Mutating a minibinder against a phosphopantetheine-binding protein

The target is a phosphopantetheine-binding protein from Actinomycetes, possibly one domain of a larger chain: MDGTTSTAGNAGTDHNAGAGGTAGTAGPAPAPAPPTSADLRASVSAMIGTPPGEIAGDANLVLLGLGSLEMMRLVNRWRRQGLAIEFRDLAAEPTIDAWTERLASAGAKGSPGAKR

The starting design is an 87-residue helical minibinder: EEEERRRFFEELLEIARIFFEMFRSMIREVRRRRRRRGGGRVRREIRRIIRIFIRFFIEFFLYFIFKYNDLDEEEAIRIIRRFRRRR

The two are predicted to dock like this:
Amino acid sequence: MDGTTSTAGNAGTDHNAGAGGTAGTAGPAPAPAPPTSADLRASVSAMIGTPPGEIAGDANLVLLGLGSLEMMRLVNRWRRQGLAIEFRDLAAEPTIDAWTERLASAGAKGSPGAKR
Amino acid sequence: EEEERRRFFEELLEIARIFFEMFRSMIREVRRRRRRRGGGRVRREIRRIIRIFIRFFIEFFLYFIFKYNDLDEEEAIRIIRRFRRRR
Repeated sequence: MDGTTSTAGNAGTDHNAGAGGTAGTAGPAPAPAPPTSADLRASVSAMIGTPPGEIAGDANLVLLGLGSLEMMRLVNRWRRQGLAIEFRDLAAEPTIDAWTERLASAGAKGSPGAKR
Repeated sequence: EEEERRRFFEELLEIARIFFEMFRSMIREVRRRRRRRGGGRVRREIRRIIRIFIRFFIEFFLYFIFKYNDLDEEEAIRIIRRFRRRR
């Protein structure tokens, strides 16, 4: 006769807790890890519809259908995350491989931080 | 006010230069592959790249025109996407 209470208890699957206590400065969050090539393929796939596995690392993304608008959205998104990236960096060589390298370099330099 | 309009146009010109450089890079790559693929394919690829460049450029100008009129970024994107679908 009971059996109407079956929703209790369920682990939070939120396991990203870790990352650490922000040490009190409360300033901008530390620079996040730069996107990986898999992250880039997923983002591009969502924008142009090509499956991520079909996006070769050296394929020209503009030729695959990525427009200037999508490229600007990616730049703005990454700059909001603190990465020192500019539209010209992406437009110079629009491939997953080049972008991965450029973004890793932007994050590895500790994101010169400030700016803006 | 004229100063801000001037800065806006300067940014526009700088981005246009970047698009031109991207266009030249794509053409250079197609020409480099000419040795392996034959001339007929090169001409067809160049035509395709020209069409892509024109579309890329038009979307860029539409975005900046909307931004100059203080449209929200999401609204501008929505309008441009609708324009793109007009095949």

The site on the target is mostly helical. It offers nonpolar side chains at Val62, Leu63, Leu69, Met71, Met72, Phe87 and Ala91, a short Gly67–Ser68 stretch where a loop enters a helix, and charges at Glu70, Arg73, Arg80 and Arg88. At the start, the binder's first helix lies against Phe87, Arg88, Ala91 and Leu63, its second crosses from Val62 to Met72, and its third meets Leu69, Glu70 and Arg73.

Nothing here is measured, as both the structures and the effects on binding come from computer modelling. Each round mutates the incumbent, meaning the best design so far, and is judged against it. Mutations always refer to the binder.

Round 1 combines F60R in helix 2 with R81E in helix 3, and predicted affinity rises. Phe60 lay against the target's Ser68 and Met72, whereas Arg60 reaches the target's Phe87 and keeps a backbone hydrogen bond to Ser68. Arg81 had no lasting partner, but Glu81 forms a salt bridge with the target's Arg73, despite sitting near the like charge of Glu70. The binder's Tyr63 lets go of Leu69. The new ion pair and an arginine beside an aromatic ring are both plausible benefits, though their effects cannot be separated. Both mutations are carried forward.

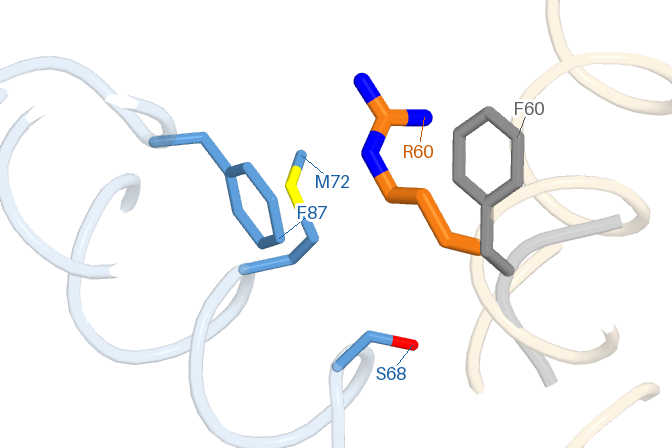
F60R beside the target's Ser68, Met72 and Phe87, with the old side chain in gray, the new one in orange and target residues in blue. Each close-up shows one of several predicted models, with close polar atoms joined by dashes; the description keeps to bonds found in a majority of the models.

Round 2 tries E59G in helix 2, and the modelled interaction gets weaker. Glutamate and glycine alike only graze the target's Ser68 and Leu69, while the binder's Met26 loses its contact with Leu63. Glycine is a poor helix former, so the cost may lie in a less steady helix. Glu59 stays.

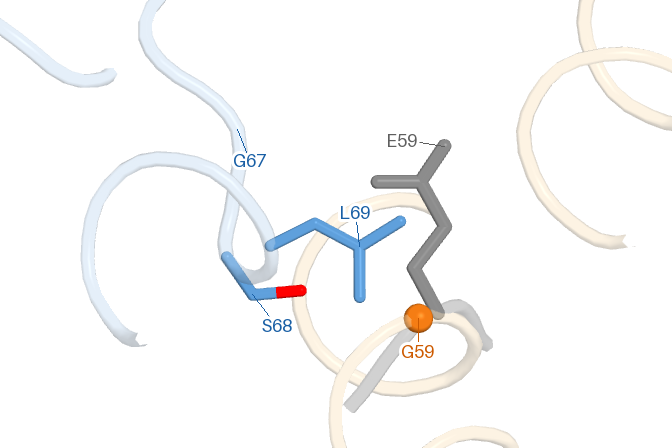
E59G with the target's Gly67, Ser68 and Leu69.

Round 3, I18V in helix 1, is predicted to be tolerated, with no real change. Valine is a carbon smaller than isoleucine but still rests against the target's Arg88. In helix 3, the binder's Glu74 gains a salt bridge to Arg80 and its Arg84 meets Leu69, while its Glu73 loses a hydrogen bond to Asn76. With no net advantage, the incumbent keeps Ile18.

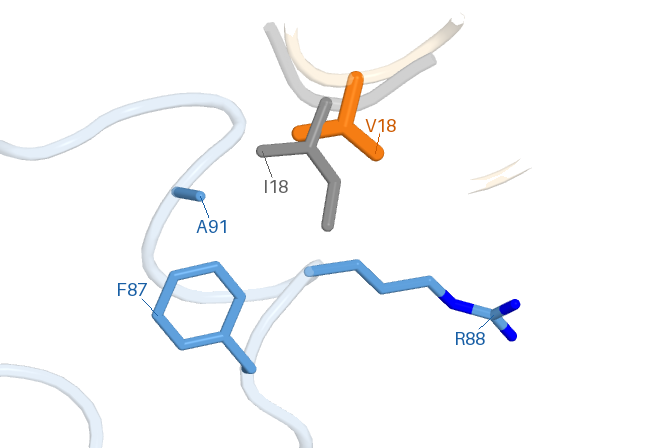
I18V with the target's Phe87, Arg88 and Ala91.

Round 4 makes F56M in the middle of helix 2, for a predicted gain. Phe56 touched the target's Val62, Gly67, Ser68, Met71 and Phe87. Met56 gives up Met71 and Phe87 but holds the rest, including a backbone hydrogen bond to Ser68. Elsewhere, the binder's Arg84 meets Leu69, Glu81 is no longer close to the target's Glu70, and Arg60 loses its bond to Ser68. A flexible, unbranched side chain may settle against the Gly67–Ser68 stretch more easily than a rigid ring, even though it touches less. Met56 joins the incumbent.

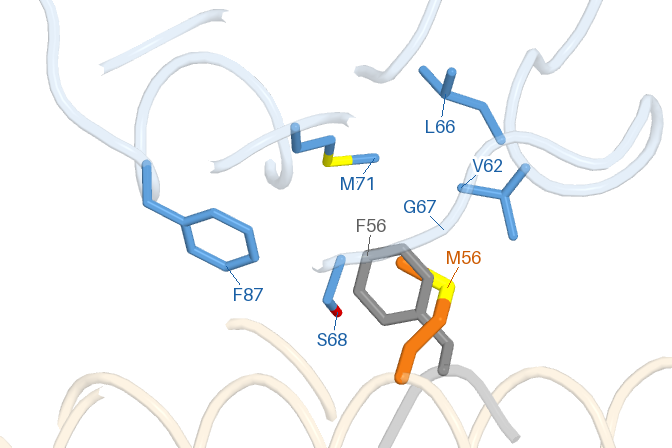
F56M among the target's Val62, Leu66, Gly67, Ser68, Met71 and Phe87.

In round 5, F19L in helix 1 is predicted to bind more weakly. Both side chains contact the target's Phe87, so no partner is lost. The likely difference is the quality of that contact, since leucine offers less surface and cannot make a ring-to-ring interaction. Phe19 is retained.

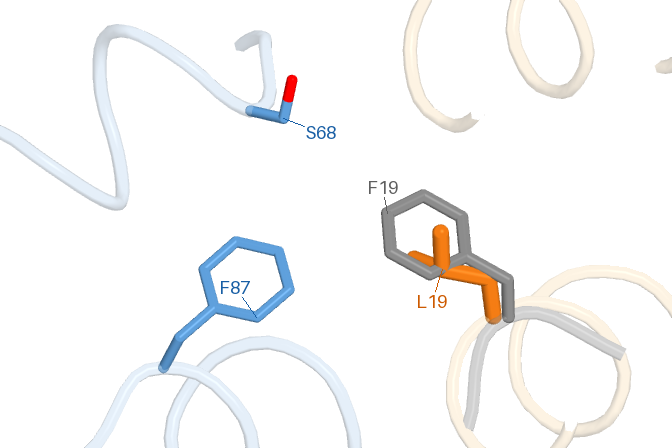
F19L near the target's Ser68 and Phe87.

Round 6 pairs M26R in helix 1 with E73D in helix 3, and predicted affinity falls. Met26 covered the target's Val62 and Leu63, whereas Arg26 reaches only Leu63. The shorter Asp73 still touches the target's Asn76 but loses the salt bridge that Glu73 made with the target's Arg79. Other binder residues shift too: Met22 trades Ala91 for Val62 and Pro94, Ile15 meets Phe87, and Met56 loses some contact with Ser68. Either the charge on a nonpolar patch or the broken ion pair could be responsible, and neither mutation is kept.

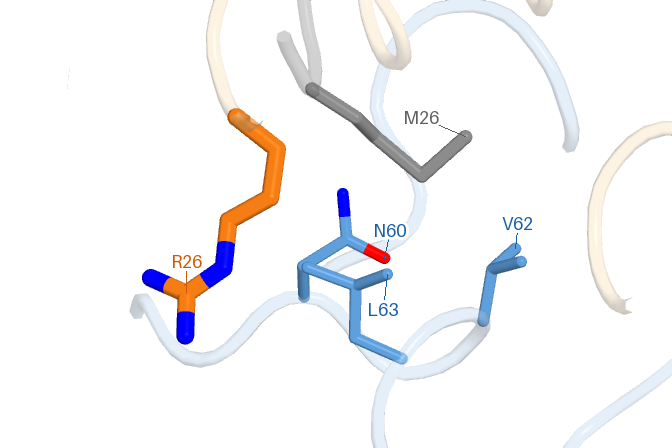
M26R with the target's Asn60, Val62 and Leu63.

Round 7 brings E45D in helix 2 and leaves predicted affinity about level. Neither acid makes sustained contact with the target, so shortening the side chain has little to disturb. The binder's Ile18 picks up Phe87 without an evident benefit, and the incumbent stands.

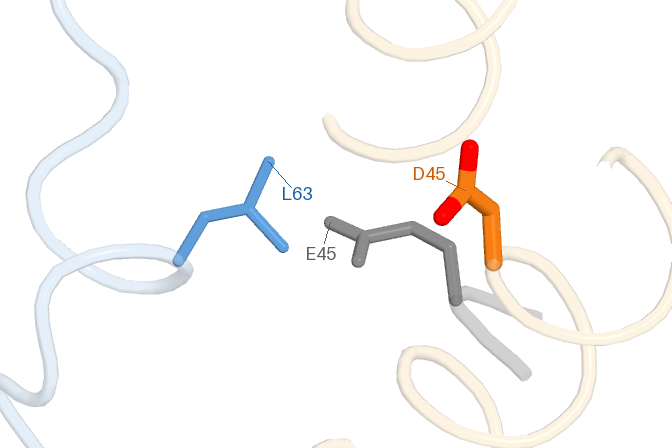
E45D with the target's Leu63.

Round 8, I77L in helix 3, is predicted to be advantageous. Ile77 sat against the target's Met72 and Arg73, and Leu77 keeps both while also reaching Leu69. The two residues are isomers, but leucine branches farther from the backbone, which seems to put its bulk where this nonpolar surface can use it. It also generally suits helices better. Leu77 is carried forward.

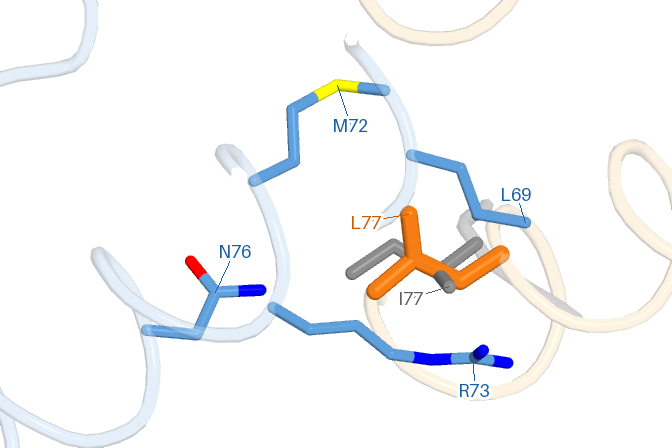
I77L against the target's Leu69, Met72, Arg73 and Asn76.

Round 9 restores the original ring with M56F, and the result is a large predicted loss. Phe56 regains the target's Met71 and Phe87, the binder's Met22 and Ile52 meet Val62, and Arg60 recovers its backbone bond to Ser68. However, the binder's Phe19 comes off Phe87, and its Tyr63 loses a hydrogen bond to Asn76. In this background the ring may compete with Phe19 for the same target residue, although both could touch it before round 4. Met56 remains.

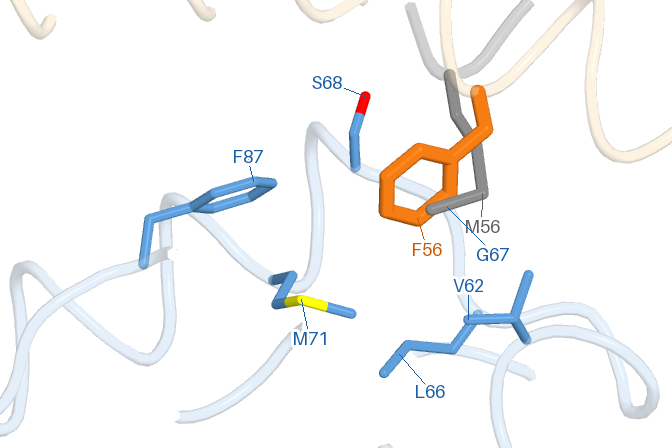
M56F among the target's Val62, Leu66, Gly67, Ser68, Met71 and Phe87.

With F53L in helix 2, round 10 is predicted to bind more tightly. Neither residue at 53 holds a contact with the target. The binder's Ile18 gains Phe87, while Ile49 leaves Leu63 and Tyr63 loses its bond to Asn76. These contacts do not explain the gain, which may come indirectly from how the binder's helices fit together. Leu53 enters the incumbent.

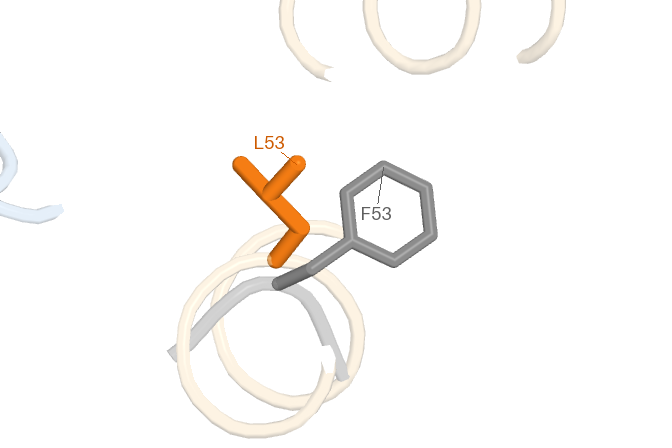
F53L, with no target residue near enough to be drawn.

Round 11 tests M56F alongside the new Leu53, and predicted affinity drops sharply. The ring again extends to the target's Met71 and Phe87, the binder's Met22 meets Val62, and Phe19 parts from Phe87. Having a smaller residue at nearby position 53 apparently does not make room for it, so methionine stays.

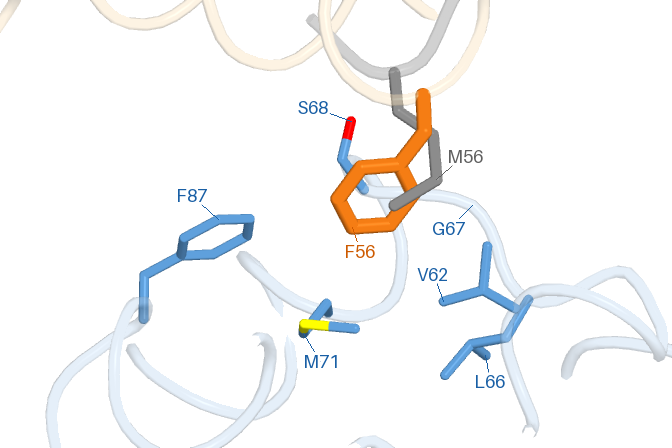
M56F with the target's Val62, Gly67, Ser68, Met71 and Phe87.

Round 12 puts R36G in the loop after helix 1, with essentially no predicted effect. Neither arginine nor glycine engages the target there, and a loop usually accepts glycine more readily than a helix does. The binder's Glu73 gains a salt bridge with the target's Arg80, but the mutation is not adopted.

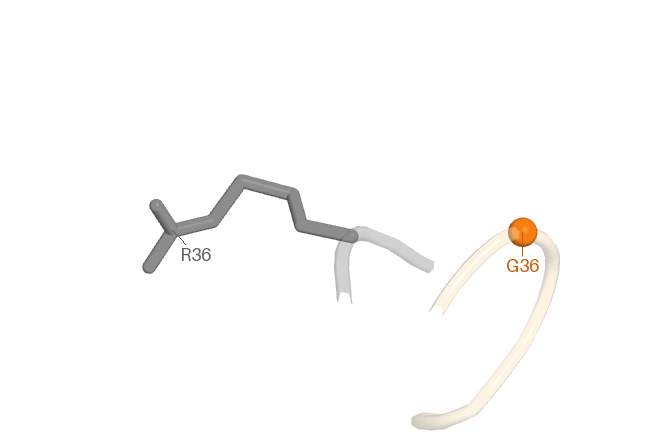
R36G, with the old binder laid onto the new pose and no target residue close enough to show.

Round 13 combines E21I in helix 1 with M56F, and the modelled interaction gets much weaker. Glu21 had no regular partner, while Ile21 touches the target's Ala92. The binder also gains contacts from Met22 to Val62, Glu29 to Leu63 and Arg60 to the Ser68 backbone. Yet Phe56 reaches Met71 and Phe87 as before, and Phe19 again loses Phe87. Since M56F alone gives a large predicted loss, it is the probable cause, and the worth of Ile21 remains unknown. Both are dropped.

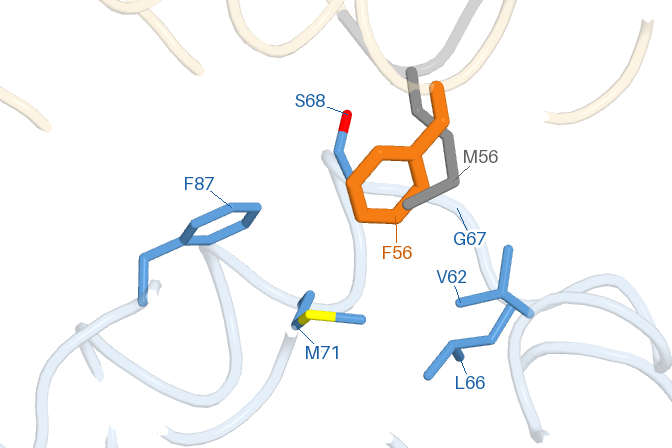
M56F beside the target's Val62, Gly67, Ser68, Met71 and Phe87.

In round 14, I79R in helix 3 is predicted to be neutral. Neither side chain settles against the target, and the other contacts are unchanged, which probably explains why so great a change in chemistry passes unnoticed. The incumbent keeps Ile79.

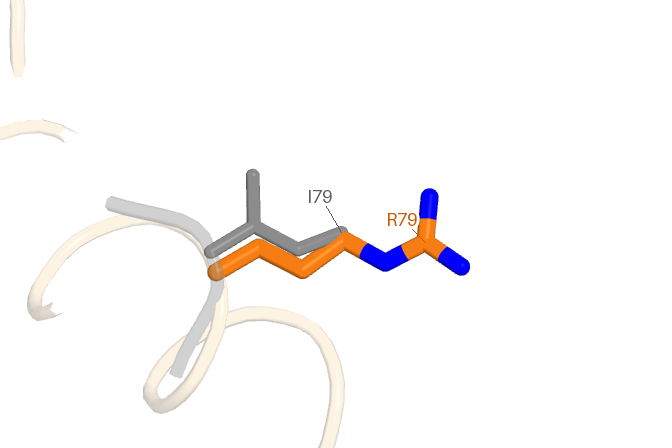
I79R, with no target residue within drawing range.

Round 15 couples R17E in helix 1 with M56F and is predicted to be severely damaging. Glu17 makes a salt bridge with the target's Arg88, where Arg17 had no partner, and the binder's Met22 meets Val62. But as Phe56 spreads onto Met71 and Phe87, both Ile18 and Phe19 lose their hold on Phe87. Whatever the ion pair contributes, it does not appear to offset the ring at 56. Neither mutation is retained.

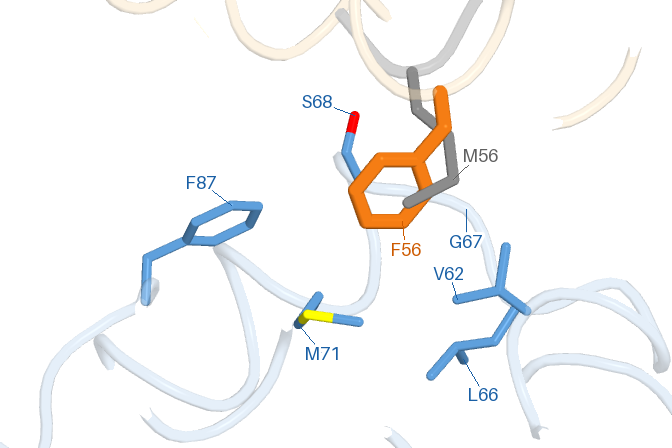
M56F surrounded by the target's Val62, Leu66, Gly67, Ser68, Met71 and Phe87.

Round 16 makes E59T in helix 2 and I80K in helix 3, and predicted affinity falls steeply. Thr59 sits more closely against the target's Ser68 and Leu69 than Glu59 did, and the binder's Tyr63 regains its bond to Asn76. Lys80, however, abandons the contact Ile80 had with Leu69. Along the same helix, Glu81 also leaves Leu69, Leu77 leaves Met72, and Glu74 loses its salt bridge to the target's Arg80. This suggests that a charge in place of a nonpolar anchor loosens helix 3, although threonine, a modest helix former, may share the blame. The incumbent is unchanged.

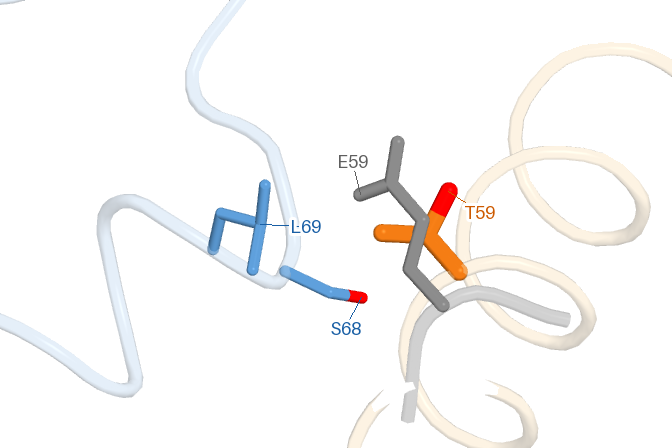
E59T with the target's Ser68 and Leu69.

Round 17, F23L in helix 1, is predicted to bind about as well as the incumbent. Neither residue has a stable target contact, unlike Phe19, where the same swap carried a predicted cost. The binder's Tyr63 gains a hydrogen bond to Asn76 as Arg48 loses one to the Leu63 backbone. Phe23 stays.

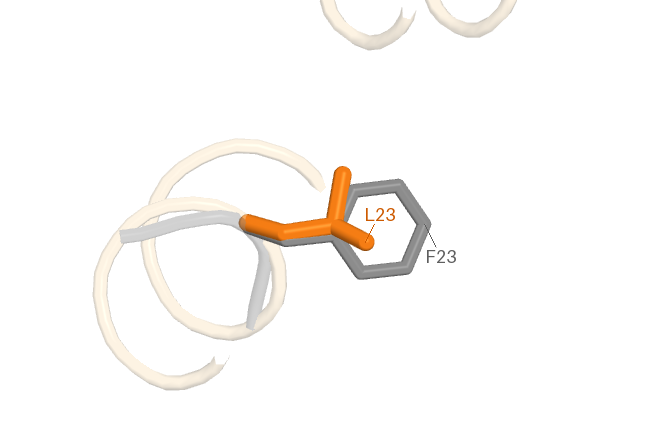
F23L, with the old binder superposed on the new pose and no target residue near enough to appear.

Round 18 introduces I52D in helix 2, for a predicted loss. Ile52 only brushed the target's Val62 and Leu63, but Asp52 makes no lasting contact, and the binder's Arg48 loses its hydrogen bond to the Leu63 backbone. New contacts from Glu29 and Ile49 to Leu63, and a hydrogen bond from Glu59 to Ser68, do not compensate. An acid is probably a poor neighbour for this nonpolar patch, and Ile52 is kept.

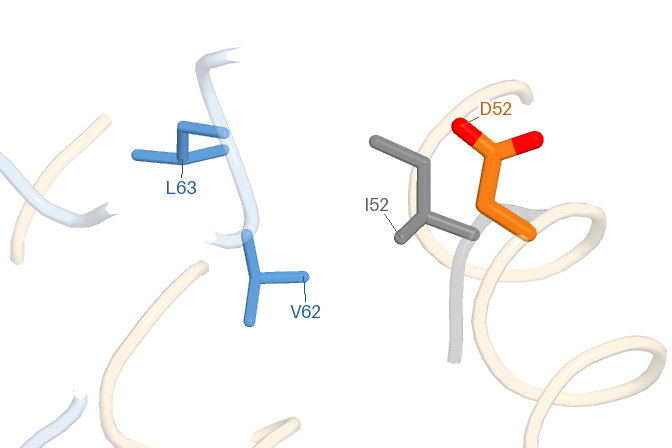
I52D next to the target's Val62 and Leu63.

The best design overall is the incumbent from round 10, carrying F53L, F56M, F60R, I77L and R81E. It is predicted to bind far more tightly than the start, with a confidently modelled interface: EEEERRRFFEELLEIARIFFEMFRSMIREVRRRRRRRGGGRVRREIRRIIRILIRMFIERFLYFIFKYNDLDEEEALRIIERFRRRR

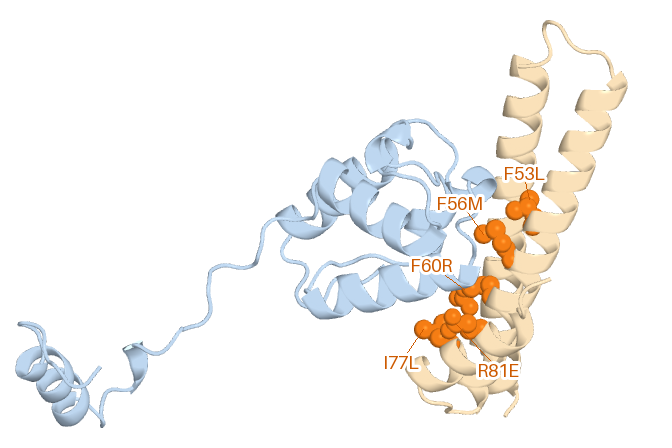
The whole final complex, with the target in pale blue, the binder in pale orange and the side chains that differ from the start as orange spheres.

Against this target, the predictions favor nonpolar cover of neighbouring patches, with complementary charges at the rim. At the centre, binder position 56 does better with a flexible methionine against the target's Val62, Gly67 and Ser68, keeping the backbone hydrogen bond. The target's Phe87 is best met by an aromatic residue at 19, supported by a branched aliphatic at 18 and accompanied by Arg60, which also touches Met72. Met26 covers Val62 and Leu63, while Arg48 bonds to the Leu63 backbone. On helix 3, the favored design has Leu77 and Ile80 on the target's Leu69 and Met72 surface, edged by salt bridges from Glu74 to Arg80, Glu81 to Arg73 and Arg84 to Glu70. Leucine is also preferred at 53, for reasons the contacts leave open.

The clearest thing to avoid is phenylalanine at 56, which touches more of the target yet is consistently predicted to bind more weakly. The predictions also disfavor leucine at 19, glycine at 59 and aspartate at 52. Positive charges at 26 and 80 look risky, though each was tested only with a second mutation. The swaps tried at 23, 36, 45 and 79, which make no sustained contact with the target, change little.